Researcher: A phenylalanine on one of the target's strands stands out at this site, with proline-containing loops nearby. The target is an Activator of Hsp90 ATPase-like protein from Kribbella, possibly a single domain of it, and the binder is a 65-residue minibinder.

Target: MSFEAIVRDYDLRCGVERAFNTYVGSHGTWWHPDYTPDAGTFQKLTIESGVGGQVVLSHQGLGDFVIGQVTVWEPSERLAYSTTLAQTPEYSSEISVTFTPTADGCHFHFEHGGWNEGNEKDREKFKDWGLILPRFVALAEAVGGS

Starting binder: LRHYPRARVRINLFKTGNGVANRVIIESDKGRKVTFNYWVDDDDREEGYRRMYRYIDKQVEELTQ

A model of the two together, with the target as the first chain:
Amino acid sequence: MSFEAIVRDYDLRCGVERAFNTYVGSHGTWWHPDYTPDAGTFQKLTIESGVGGQVVLSHQGLGDFVIGQVTVWEPSERLAYSTTLAQTPEYSSEISVTFTPTADGCHFHFEHGGWNEGNEKDREKFKDWGLILPRFVALAEAVGGS
Amino acid sequence: LRHYPRARVRINLFKTGNGVANRVIIESDKGRKVTFNYWVDDDDREEGYRRMYRYIDKQVEELTQ
């Protein structure tokens, strides 16, 4: 079972549209800078909309790191993309997120999978989703002030 | 040193955590471009960089076909 996806589940007090748009459109705001090539210059993390869209880490003065590509794009429902963060293109992994309506908002299901014999040791690098993803949840649930 | 007569390869590297993030940009002589990240672990740098350059060779070949 060392190849099982890393799974996290959260119930959000916002609808699927806001959750999806916050995940994608504000990814750099909720992403933790220490989980980038250089925390001191980290500017943003962007996901280009649509299948084939690039996932890009941007650093001030250092240029952009293309770290993945969108494989599933279903607004307000599901997003999946490859990632080479702390990995290589030959042995990339996949992130899949799903948003399902609930009575009080939506359910957010997160998977980090694509593990195989070639990259299973990389799976050990990803122990902190329980630290990172609550930042997304907090941002998605925040009442827009201005 | 690698020689790529029909492409330009640029690599920017950043030391992070327990490894090096390599930002690789390959542009063919016809203007086609690919960019990717390639991680090399600190405790396996010699082999990691061998694998990276093998992968770059493959990408150059595909990009310049």

Modeller: The structures here are modeled, and every effect on binding is a prediction drawn from them, not a measurement.

Researcher: Take the starting binder as the incumbent, the design to beat. What happens with F14V, on its first strand, and Y55V, on its helix? Phe14 rests against target Pro37, Leu62 and Phe65, and Tyr55 against target Pro89 and Glu90.

Modeller: Predicted affinity falls sharply, and the variant has no reliable placement on the target. Valine is much shorter than either aromatic residue, so lost packing is plausible, though either mutation could be responsible.

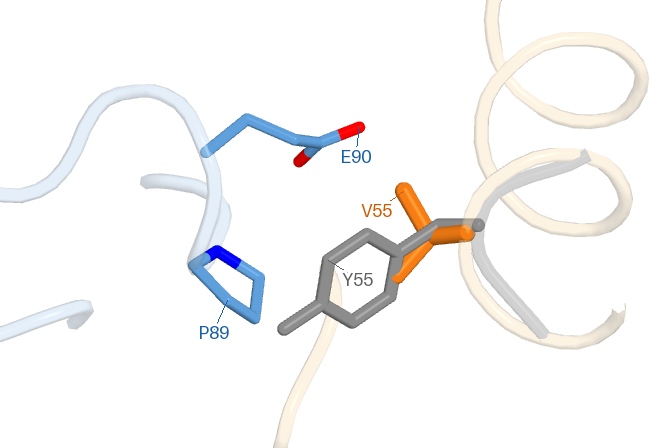
Y55V near target Pro89 and Glu90, with the variant laid onto the earlier pose, the old side chain gray, the new one orange and target residues blue. Here and below, any dashes link polar atoms that lie close in one sampled model; the text goes by what most predictions agree on, which may be fewer bonds.

Researcher: What about A21M with Y55F? Ala21, on the binder's second strand, touches target Pro37, and Tyr55 lies against target Pro89 and Glu90.

Modeller: The variant ranks about level, so the incumbent stays. Met21 reaches target Phe65 as well as Pro37, with no evident net benefit. Phe55 keeps the tyrosine's packing, suggesting that the ring matters more than the hydroxyl.

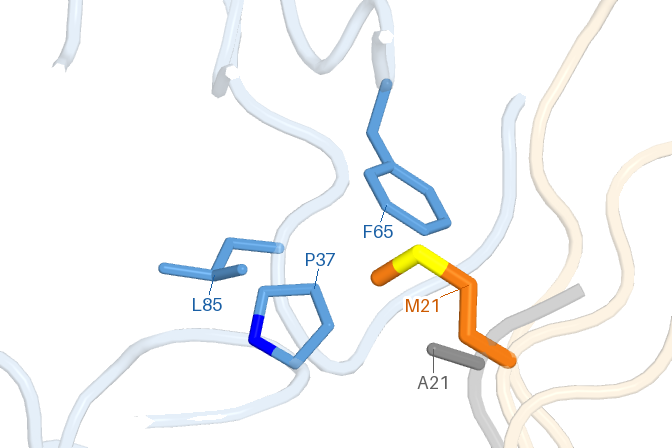
A21M beside target Pro37, Phe65 and Leu85.

Researcher: Consider F14A and Y38W. Phe14 covers target Pro37, Leu62 and Phe65. Tyr38, on the binder's third strand, lines target Thr88, Pro89 and Glu90 and hydrogen-bonds to that glutamate.

Modeller: The pair is predicted to weaken binding. Ala14 only grazes the target, while Trp38 keeps the packing but loses the hydrogen bond. Binder Arg51 gains a salt bridge to target Glu90, apparently too little to offset the losses.

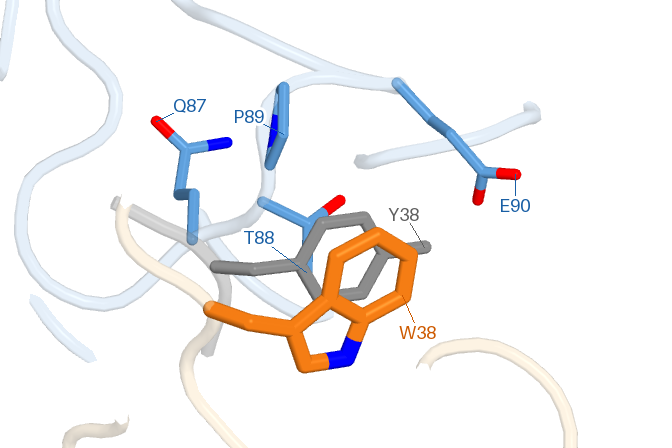
Y38W beside target Gln87, Thr88, Pro89 and Glu90.

Researcher: How do R23K and R51D fare? Arg23, on the binder's second strand, lies over target Gly63 and Phe65 and hydrogen-bonds to the Asp64 backbone. Arg51, on the binder's helix, just brushes target Glu90.

Modeller: They are computed to be strongly unfavorable, and no dependable pose emerges. Lysine lacks arginine's flat, hydrogen-bonding guanidinium group, and Asp51 would put a negative charge near the target's glutamate. Either could hurt.

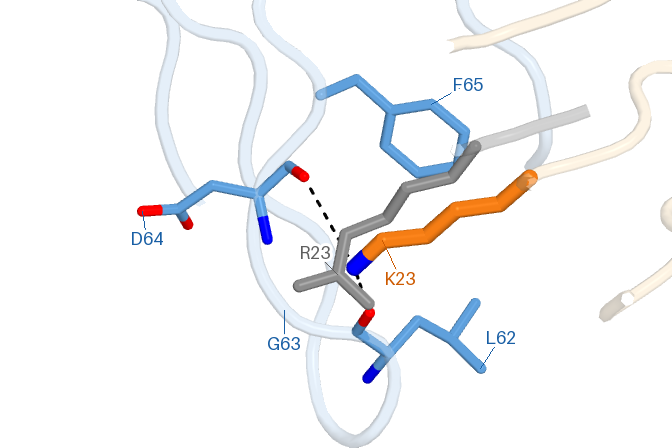
R23K beside target Leu62, Gly63, Asp64 and Phe65.

Researcher: And A21V with F36W? Ala21 meets target Pro37, and Phe36, on the binder's third strand, leans on target Pro89.

Modeller: This variant ranks far worse, with its position on the target uncertain. Methionine was tolerated at binder position 21, so size alone is an unlikely problem there. Valine's branching or tryptophan's bulk might interfere.

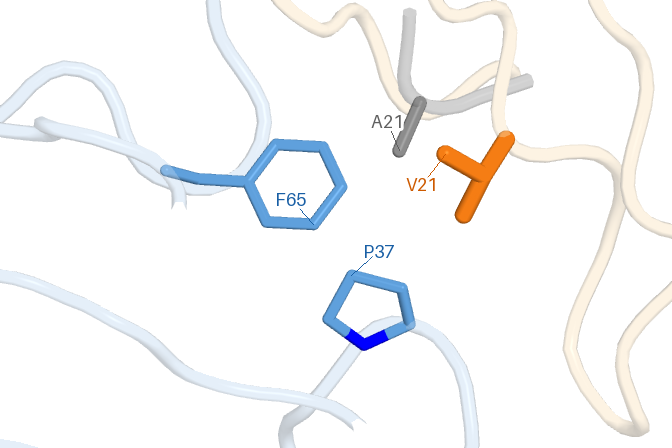
A21V beside target Pro37 and Phe65.

Researcher: Suppose we combine W39H and R51Y. Trp39, on the binder's third strand, packs against target Ala86 and Gln87 and shares a backbone hydrogen bond with Gln87. Arg51 skims target Glu90.

Modeller: A steep drop in affinity is predicted, without a trustworthy complex. Histidine offers less packing surface than tryptophan, and Tyr51 removes a positive charge near the target's glutamate. Their effects cannot be separated.

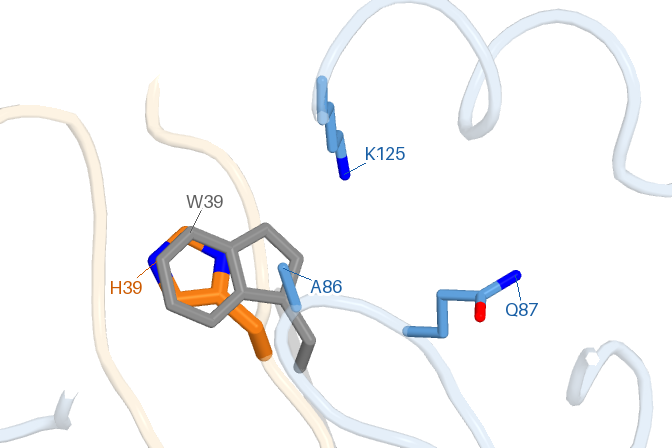
W39H near target Ala86, Gln87 and Lys125, with the variant laid onto the earlier pose.

Researcher: What follows from F14N and R23W? Phe14 sits against target Pro37, Leu62 and Phe65, while Arg23 contacts target Gly63, Phe65 and the Asp64 backbone.

Modeller: The variant is predicted to bind more tightly and becomes the incumbent, carrying both mutations forward. Asn14 hydrogen-bonds to the backbone of target Pro37. Trp23 spreads across target Pro37, Leu57, Phe65 and Ile67, and binder Ile25 and Thr35 now reach Phe65 too. The tryptophan may replace the lost aromatic packing while the asparagine adds a polar anchor, but neither earns the credit alone.

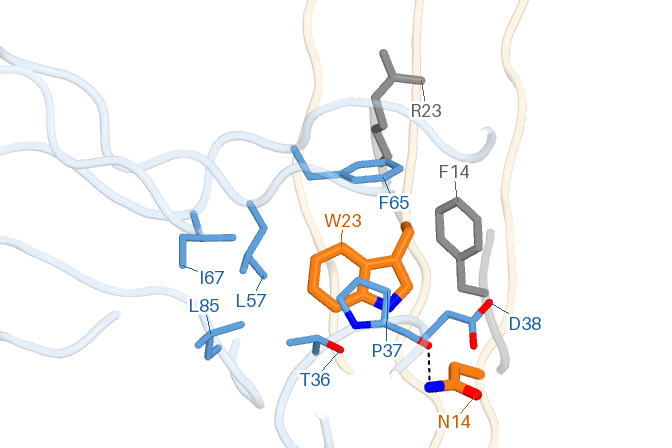
R23W and F14N among target Pro37, Asp38, Leu57, Phe65 and Ile67.

Researcher: On that incumbent, what do R10M and R51L do? Arg10, on the binder's first strand, has no lasting target contact, and Arg51 hardly reaches target Glu90.

Modeller: Predicted affinity falls a long way, and the binder finds no convincing position. The contacts do not explain this. Losing both positive charges might affect the binder's fold or its attraction to an acidic site.

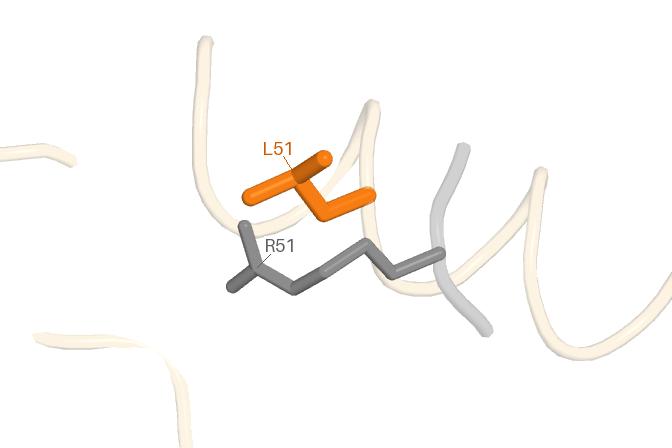
R51L, with no target residue close enough to be drawn.

Researcher: Take W23R with N37Y. Trp23 covers target Pro37, Leu57, Phe65 and Ile67. Asn37, on the binder's third strand, rests on target Thr84 and hydrogen-bonds to its backbone and side chain.

Modeller: The variant ranks worse. Tyr37 reaches target Pro37, Leu57, Phe65, Ile67 and Leu85 and hydrogen-bonds to His59, but gives up Thr84. Arg23 forms a salt bridge with target Asp38 and hydrogen bonds with target Thr41 and His59. The tyrosine may crowd the arginine toward these partners, and the many new contacts bring no predicted gain.

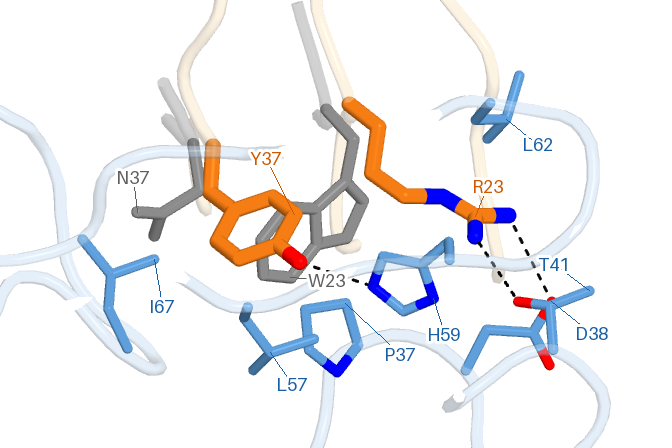
N37Y and W23R among target Pro37, Asp38, Thr41, Leu57, His59, Leu62 and Ile67.

Researcher: How about I25D and F36I? Ile25, on the binder's second strand, touches target Phe65, and Phe36 touches target Pro89.

Modeller: Together they are predicted to weaken binding greatly, leaving the pose unresolved. A carboxylate is probably a poor neighbor for the target's phenyl ring, and isoleucine cannot offer the proline an aromatic face.

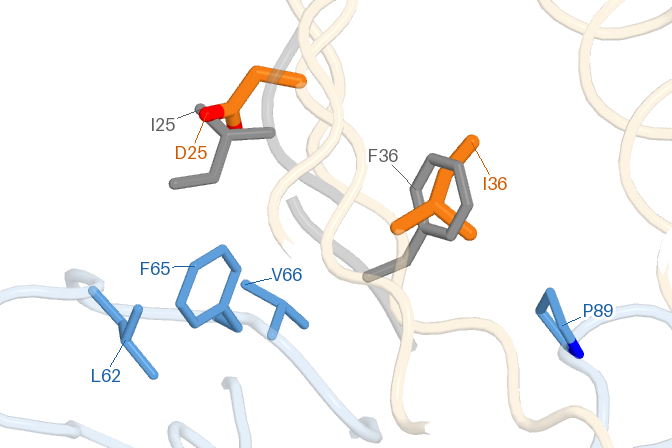
F36I and I25D near target Leu62, Phe65, Val66 and Pro89.

Researcher: What if W23R comes with I25A? Trp23 lies across target Pro37, Leu57, Phe65 and Ile67, and Ile25 also meets Phe65.

Modeller: That combination is computed to be favorable and becomes the incumbent, with Asn14 retained. Arg23 lies along target Gly63, Asp64 and Phe65 and regains its hydrogen bond to the Asp64 backbone. Ala25 makes no persistent contact, while binder Asn14 now packs against target Asp38 and Leu62. The smaller alanine may let the arginine settle, though that is not isolated. Since W23R also appeared in a losing variant, its companion mutation evidently matters.

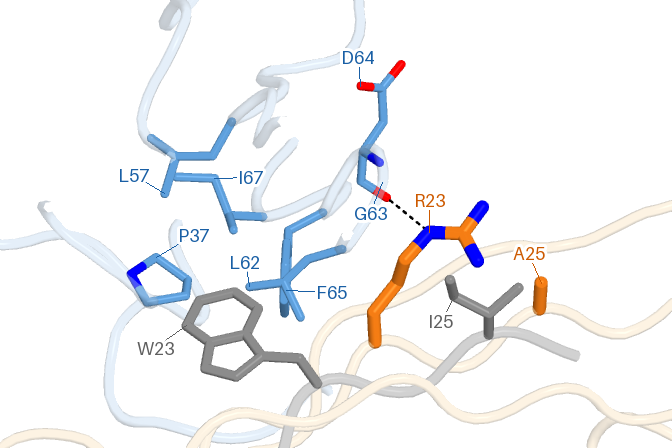
W23R and I25A near target Pro37, Leu57, Gly63, Asp64, Phe65 and Ile67.

Researcher: From there, consider R23K and N37E. Arg23 runs along target Gly63, Asp64 and Phe65. Asn37 packs against target Phe65 and Ile67 and hydrogen-bonds to Thr84.

Modeller: The variant ranks far below the incumbent and has no credible pose. Glutamate brings charge into hydrophobic surroundings and cannot donate hydrogen bonds as asparagine does. The lysine may contribute as well.

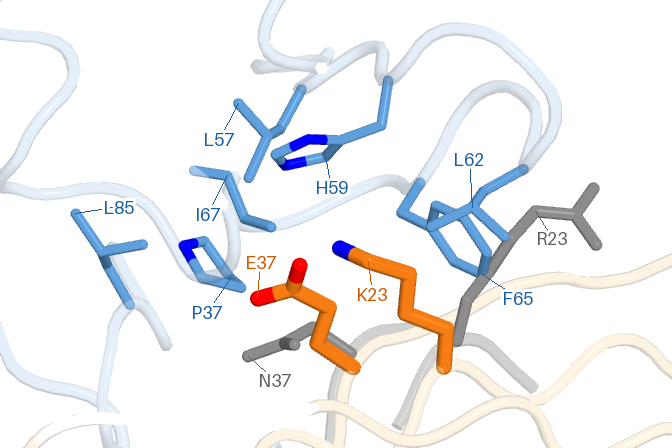
N37E and R23K near target Pro37, His59, Leu62, Phe65, Ile67 and Leu85.

Researcher: What is predicted for T35F and Y55W? Thr35, on the binder's third strand, meets target Val66, and Tyr55 meets target Pro89 and Glu90.

Modeller: Much weaker binding is predicted, with no settled arrangement of the chains. Both side chains grow, so crowding is possible. Phenylalanine was tolerated at binder position 55, but tryptophan's larger ring system may not fit.

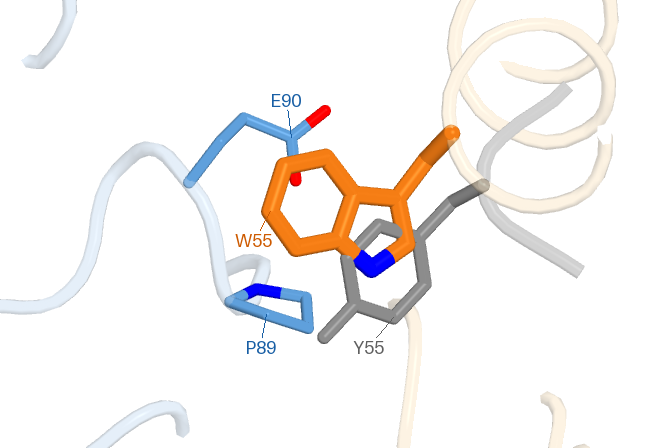
Y55W beside target Pro89 and Glu90.

Researcher: And N12Q with R23K? Asn12, on the binder's first strand, grazes target Leu62. Arg23 contacts target Gly63, Asp64 and Phe65.

Modeller: Predicted affinity falls. Gln12 remains marginal, while Lys23 keeps only Phe65 and loses the hydrogen bond to the target's Asp64 backbone. That makes lysine the likelier cause, and suggests that positive charge alone cannot replace arginine.

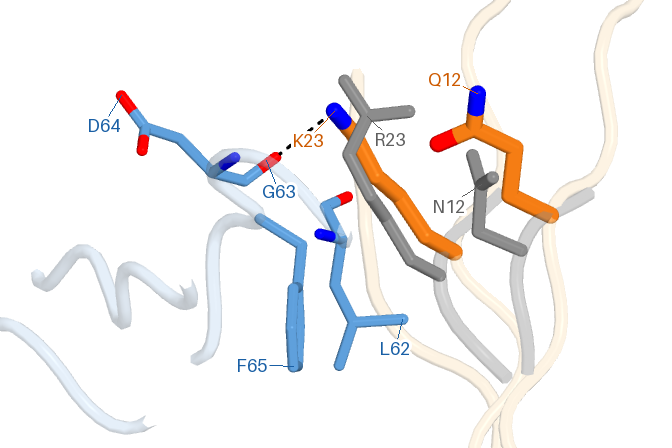
R23K beside target Leu62, Gly63, Asp64 and Phe65.

Researcher: How does R23H do with D43H? Arg23 packs along target Gly63 to Phe65 and bonds to the Asp64 backbone. Asp43, in a binder loop, has no stable target contact.

Modeller: The pair is computed to be highly unfavorable. His23 touches target Pro37 and Phe65 but leaves Gly63 and Asp64, and His43 gains no steady contact. Histidine probably lacks the reach for the backbone bond, though an indirect effect of the loop mutation remains possible.

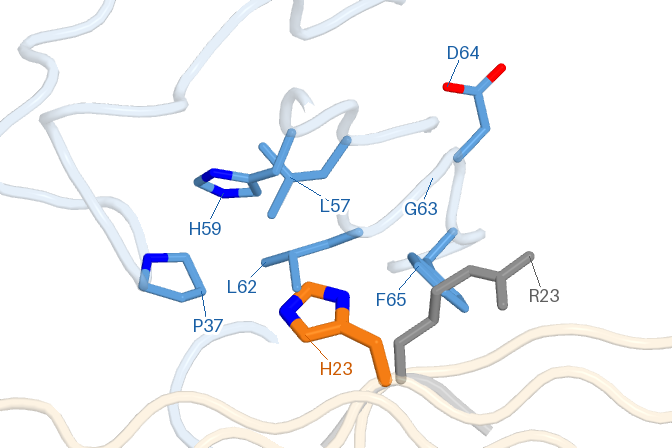
R23H near target Pro37, Gly63, Asp64 and Phe65.

Researcher: What about L13K and N37Y? Leu13, on the binder's first strand, scarcely meets target Leu62. Asn37 sits against target Phe65 and Ile67 and hydrogen-bonds to Thr84.

Modeller: The variant is predicted to bind much more weakly. Lys13 has no sustained contact. Tyr37 packs against target Pro37, Ile67, Thr84 and Leu85 and bonds to the Ala86 backbone, but the Thr84 hydrogen bonds disappear. Binder Arg23 again shifts toward target His59, losing its bond to Asp64. Both Tyr37 variants show that shift, so the ring may displace the arginine.

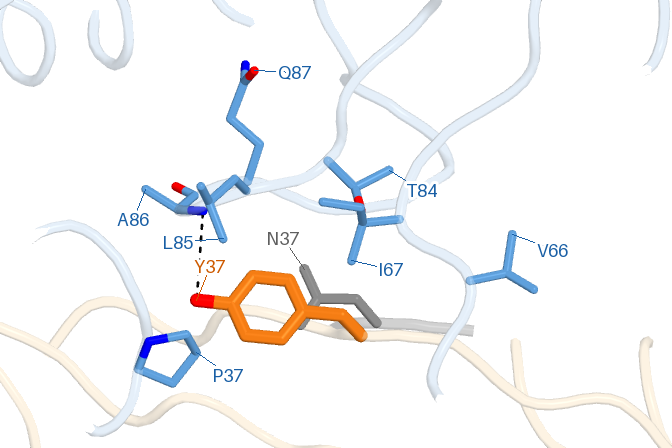
N37Y among target Pro37, Val66, Ile67, Thr84, Leu85, Ala86 and Gln87.

Researcher: Which design comes out best overall?

Modeller: The incumbent carrying F14N and I25A, with Arg23 restored. It ranks far better than the start, and its interface is predicted with confidence.

Final binder: LRHYPRARVRINLNKTGNGVANRVAIESDKGRKVTFNYWVDDDDREEGYRRMYRYIDKQVEELTQ

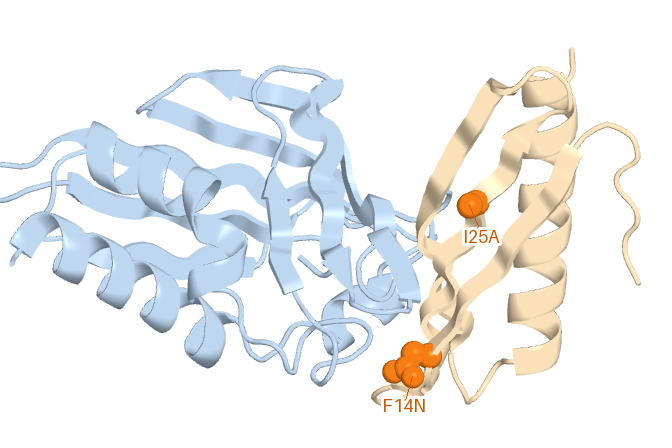
The final complex, with the target pale blue, the binder pale orange and side chains that differ from the start as orange spheres.

Researcher: What does this target want from a binder?

Modeller: Around target Phe65, the predictions favor binder Arg23 reaching the Asp64 backbone and a compact, neutral Asn37 bonding to Thr84. They also favor Asn14 bonding to the target's Pro37 backbone, together with a small Ala25. Tryptophan is a workable alternative at binder position 23 alongside Asn14.

Along the target loop from Ala86 to Glu90, the best design keeps aromatic Phe36, Tyr38, Trp39 and Tyr55, with phenylalanine apparently acceptable at 55. Binder Thr35 rests on target Val66, and binder Asp41 pairs with target Lys125, though it also lies near the like-charged Asp122.

The predictions disfavor lysine or histidine at binder position 23, tyrosine at 37, acidic residues at 25 or 37, and replacing Arg51 despite its slight contact. Every variant changes two residues, so these preferences are inferences, firmest where a pattern recurs.